The target is a PAS domain S-box protein: MLELAVVMNAQGVVEEWTPPAVEFFGFSAEEAVGKSLGDLIVPEALRPYHDMGFKRYVQTRQAHCVGFVVEIEALHKDGRLVPIEMKILPTEASEDLLFQAHIRRLTPES

Starting antibody Fv (VH and VL, each numbered sequentially): VH: EVQLVESGGGLIQPGGSLRLSCAASGLTSSNSLMHWVRQAPGKGLEWVSVLVDESLIKYADSVKGRFTISRNNSKNTLYLQMNSLRAEDTAIYYCARHKDLSDNSWGQGTLVTVSS VL: DIQMTQSPSSVSASVGDRVTITCRASQGINDWLAWYQQKPGKAPQLLIYAADELQSGVPPRFSGSGSGTDFTLTITSLQPEDFASYYCQQLNFLNPFTFGGGTKVEIK

All structures and binding outcomes here are predicted, not measured.

Step 1 is VH V52->R/D100->Y/L101->W with VL L94->T. Initially, VH V52 touches target L46, VH D100 and L101 together cover target P48, Y49 and M52, and VL L94 lies along target E71 to E73. Swap these in and the binder ends up far weaker in the prediction. No reliable pose emerges, so crowding of the target helix by the larger side chains is only a guess.

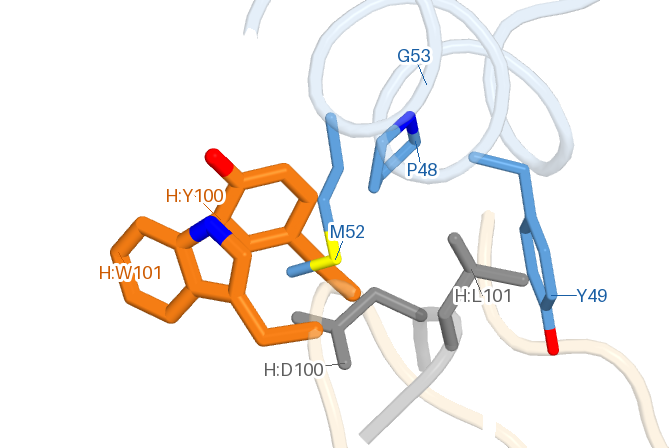
VH D100->Y/L101->W overlaid on the parent pose near target P48, Y49 and M52, with old side chains gray, new ones orange and target residues blue. These views use one predicted model apiece and draw its polar contacts as dashes; the discussion ignores those that don't recur across predictions.

Step 2 is VH K58->R with VL D31->Q/D52->Y/F93->Y. VH K58 forms a salt bridge with target E73, both VL aspartates pair with target R56, and VL F93 rests against target L46, Y49 and I72. Carrying these mutations, the binder forms a much weaker predicted interaction than the parent sequence. It cannot be placed with confidence, but removing acids around target R56 is a plausible cost.

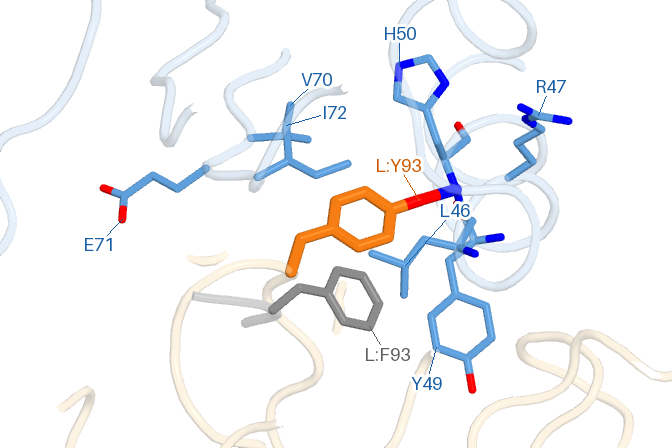
VL F93->Y among target L46, Y49 and I72.

Step 3 is VH S32->H with VL E53->L. The serine grazes target A45, and the glutamate pairs with target R56. As a variant of the parent sequence, this is a weaker predicted binder. VH H32 still only grazes the target, while VL L53 leans on target R56 without balancing its charge, which probably accounts for the loss.

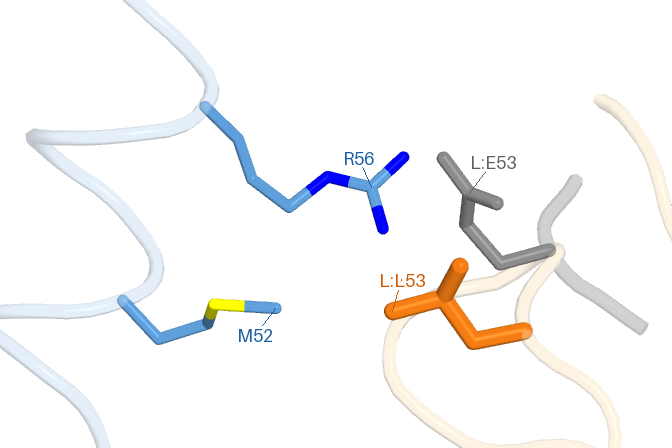
VL E53->L beside target M52 and R56.

Step 4 is VH H98->S with VL L91->F/F93->L. VH H98 hydrogen-bonds to target Y49, VL L91 has no lasting contact, and VL F93 meets target L46, Y49 and I72. With these swaps the binder is predicted to end up stronger, and it becomes the parent sequence. VH S98 keeps the hydrogen bond and adds a backbone one, VL L93 keeps the same partners, and VL F91 stays off the target. VL L94 also gains a backbone bond to target E71. Smaller side chains may let the loops settle closer, though no mutation is isolated.

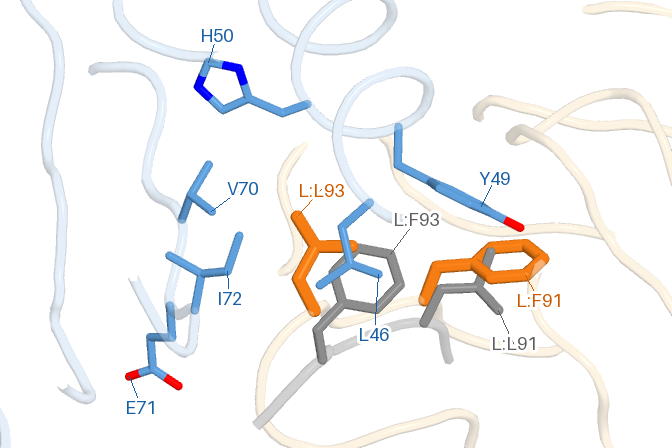
VL L91->F/F93->L near target L46, Y49 and I72.

Step 5 is VH L33->F/K99->Q with VL Q27->K. VH L33 sits against target A45, L46 and Y49, VH K99 skims that helix, and VL Q27 now only brushes target E71. The resulting interaction is modelled as far weaker than that of the parent sequence. VH Q99 gains a backbone bond to target Y49 and VL K27 a salt bridge to target E71, but VH F33 loses target A45 and VH V52 loses target L46. The ring may disturb a close fit.

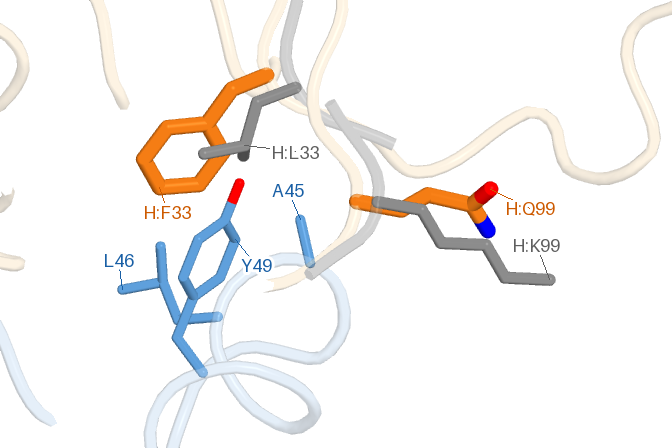
VH L33->F/K99->Q facing target A45, L46 and Y49.

Step 6 is VH S32->G/L56->N/L101->A. VH S32 grazes target A45, VH L56 covers target P43, E73 and L81, and VH L101 covers target Y49 and M52. This variant is a weaker predicted binder than the parent sequence. VH G32 has no stable contact, VH N56 keeps only target L81, and VH A101 hardly reaches its partners. Lost hydrophobic packing is the likely cause.

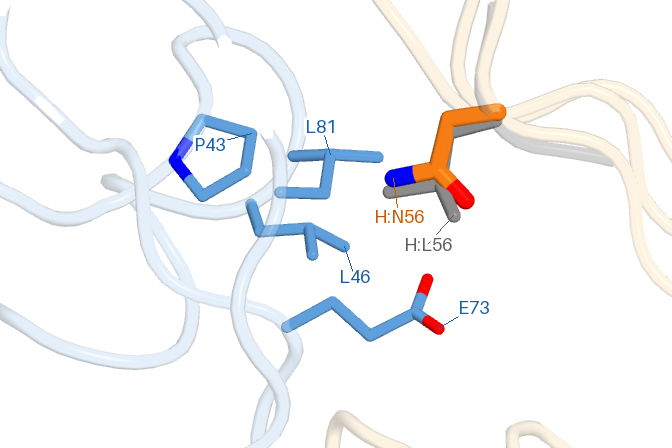
VH L56->N near target P43, E73 and L81.

Step 7 is VH L33->I/K58->D/L101->F. The two leucines contact the helix around target Y49, and the lysine pairs with target E73. Swap these in and predicted binding ends up weaker. VH F101 keeps the same partners, but VH I33 loses target A45 and VH D58 disengages. Replacing a salt bridge with an acid near a glutamate probably contributes.

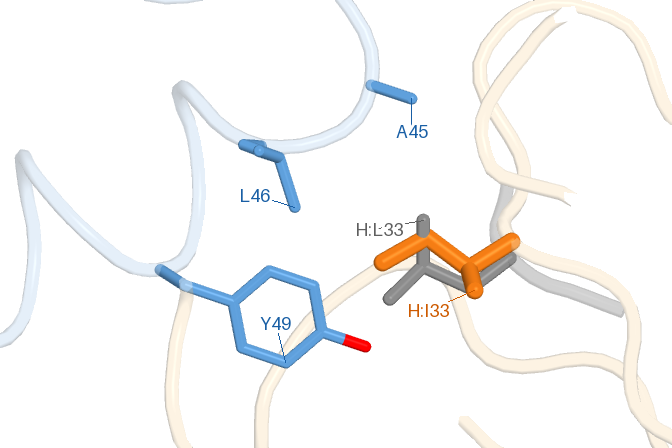
VH L33->I facing target A45, L46 and Y49.

Step 8 is VH L56->F with VL A50->M. The leucine covers target P43, E73 and L81, and the alanine lies against target R56, with a backbone hydrogen bond. Carrying both, the binder forms a weaker computed interaction than the parent sequence. VL M50 keeps its contacts and adds target M52, whereas VH F56 trades its patch for target L46, which VH V52 loses. This suggests the ring fits poorly.

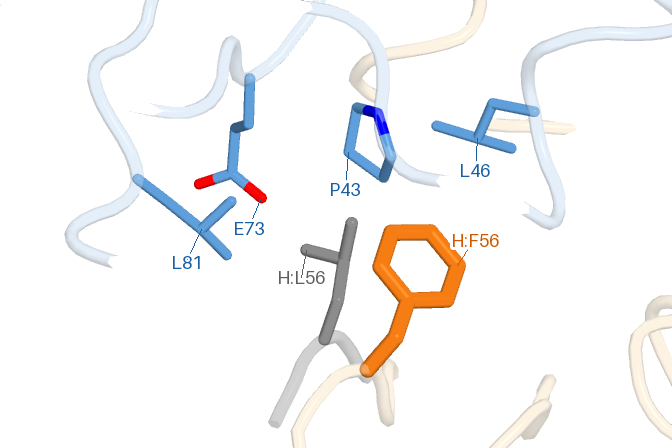
VH L56->F with target P43, L46, E73 and L81.

Step 9 is VH S98->E with VL W32->F. The serine hydrogen-bonds to target Y49, and the tryptophan rests on target G53 and F68. As a variant of the parent sequence, this is expected to bind more weakly. VH E98 still bonds to target Y49, though without the backbone bond, and VL F32 adds target Y49 and V70. VH D100 loses target P48 and M52, so the longer glutamate may displace CDR-H3.

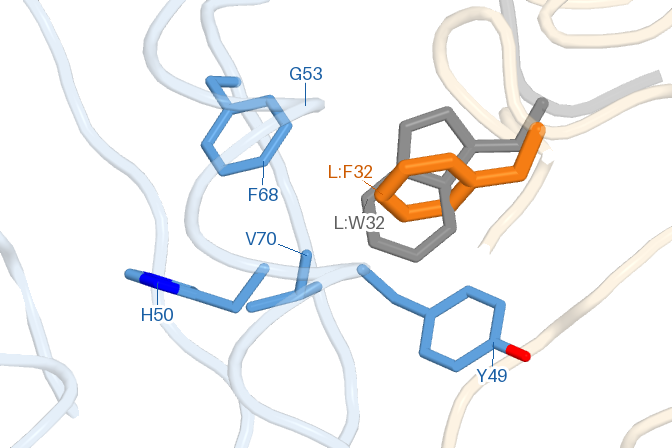
VL W32->F among target Y49, G53, F68 and V70.

Step 10 is VH S102->D with VL N92->L/L93->F/L94->F. VH S102 brushes target M52 and VL N92 brushes target E71. VL L93 contacts target L46, Y49 and I72, while VL L94 follows target E71 to E73. With these swaps the binder ends up far weaker in the model. VH D102 and VL L92 make little or no contact, VL F93 loses target I72, and VL F94 exchanges target E73 for P83 and L106. Adjacent rings may be too bulky along this strand.

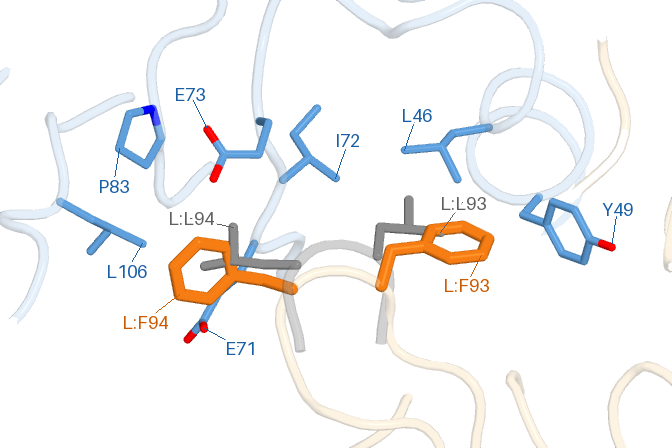
VL L93->F/L94->F near target L46, Y49, I72 and P83.

Step 11 is VH L56->R/S98->I with VL N30->F. VH L56 covers the patch around target L81, VH S98 bonds to target Y49, and VL N30 touches target F68 and bonds to the backbone of target V69. The predicted interaction is far weaker than that of the parent sequence. No dependable pose shows why, although neither isoleucine nor phenylalanine can supply a side-chain hydrogen bond.

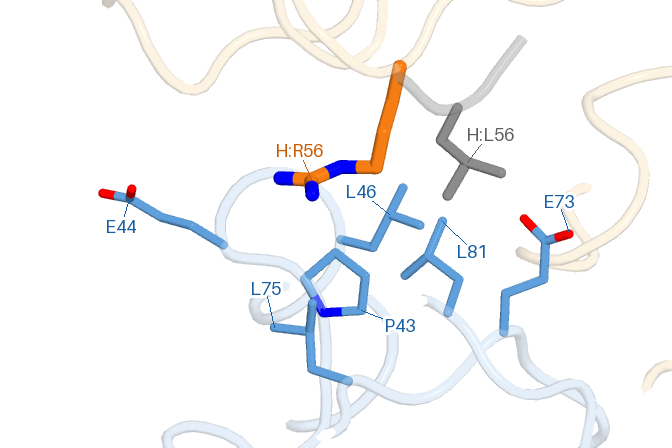
VH L56->R near target P43, E73 and L81.

Step 12 is VH L56->I with VL W32->F/N95->G/P96->R. VH L56 touches target P43, E73 and L81, and VL W32 touches target G53 and F68. VL N95 grazes target E71, and VL P96 has no regular partner. This variant is a stronger predicted binder and becomes the parent sequence. VH I56 keeps target P43 and L81, VL F32 adds target V70, and VL G95 and R96 make no stable contact. Since VL W32->F also appears in step 9, its companions seem to matter, perhaps by reshaping CDR-L3.

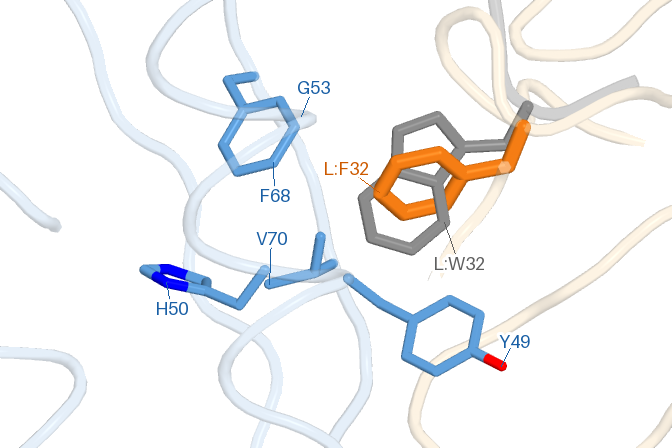
VL W32->F beside target G53, F68 and V70.

Step 13 is VH S32->D/L101->M. The serine is now out of steady contact, and the leucine lies on target Y49 and M52. Swap these in and the binder ends up stronger in the prediction, so both are carried forward. VH D32 remains off the target and VH M101 keeps the same partners, while VH N31 regains a hydrogen bond to target E44 and adds target A45. Flexible methionine or a shifted CDR-H1 may help, but the contacts do not settle which.

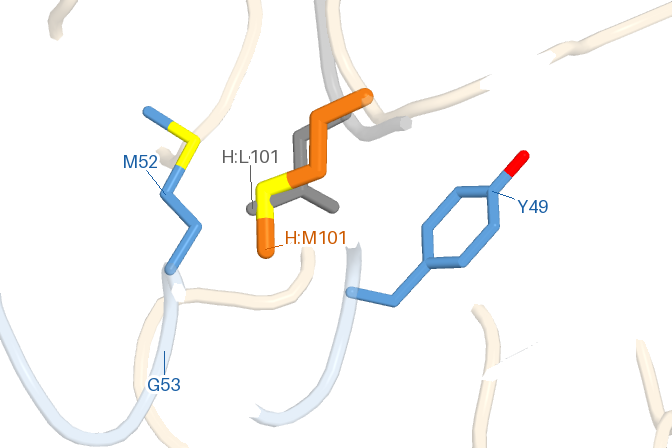
VH L101->M beside target Y49 and M52.

Step 14 is VH I56->W/D100->F with VL F32->R. VH I56 covers target P43, E73 and L81, VH D100 has a backbone bond with target Y49, and VL F32 covers target G53, F68 and V70. Carrying these, the binder forms a far weaker modelled interaction than the parent sequence. VH F100 lies against the helix, but VH W56 moves to target L46 and VL R32 scarcely engages. Giving up both largely nonpolar patches likely outweighs the gain.

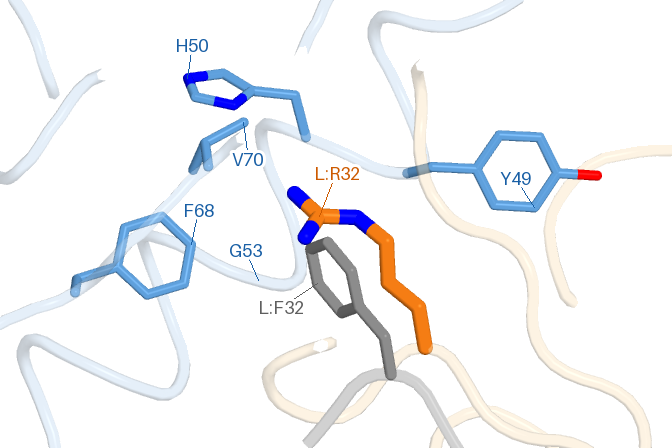
VL F32->R near target H50, F68 and V70.

Step 15 is VH N31->R/S98->L with VL N30->H. The old residues hydrogen-bond to target E44, Y49 and the V69 backbone, respectively. As a variant of the parent sequence, this is a far weaker predicted binder. VH R31 forms a salt bridge with target E44 and VL H30 keeps the backbone bond. However, VH L98 loses the bond to target Y49, and VL L93 loses backbone bonds to target E71 and E73. These missing hydrogen bonds may explain the drop.

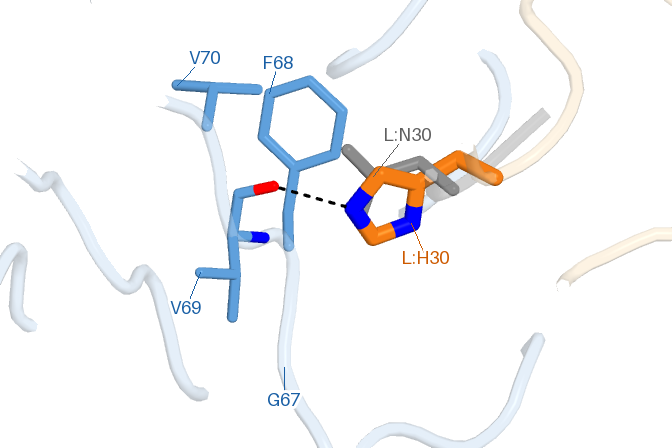
VL N30->H beside target F68 and V69.

The best design comes from step 13 and is predicted to bind far more strongly than the start. It carries VH S32->D/L56->I/H98->S/L101->M and VL W32->F/L91->F/F93->L/N95->G/P96->R.

Final sequence: VH: EVQLVESGGGLIQPGGSLRLSCAASGLTSSNDLMHWVRQAPGKGLEWVSVLVDESIIKYADSVKGRFTISRNNSKNTLYLQMNSLRAEDTAIYYCARSKDMSDNSWGQGTLVTVSS VL: DIQMTQSPSSVSASVGDRVTITCRASQGINDFLAWYQQKPGKAPQLLIYAADELQSGVPPRFSGSGSGTDFTLTITSLQPEDFASYYCQQFNLLGRFTFGGGTKVEIK

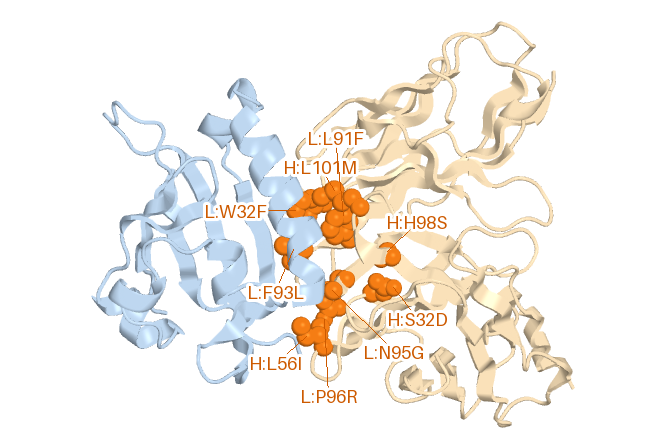
The final complex, with the target pale blue, the binder pale orange and side chains that differ from the start as orange spheres.

Because mutations come in groups, preferences at single positions are inferences. On the helix around target Y49, the predictions favor a small hydrogen-bonding residue at VH 98, leucine at VH 33 and a flexible hydrophobic side chain at VH 101. Along target F68 to E73, they favor asparagine at VL 30, an aromatic ring at VL 32, leucines at VL 93 and 94 whose backbones pair with the strand, and a branched aliphatic residue at VH 56. They also favor matched charges, with VL D31, D52 and E53 around target R56 and VH K58 opposite target E73. They disfavor removing those salt bridges, enlarging VH 98, putting arginine at VL 32, and placing aromatic rings at VH 33, VH 56, VH 101 or VL 93.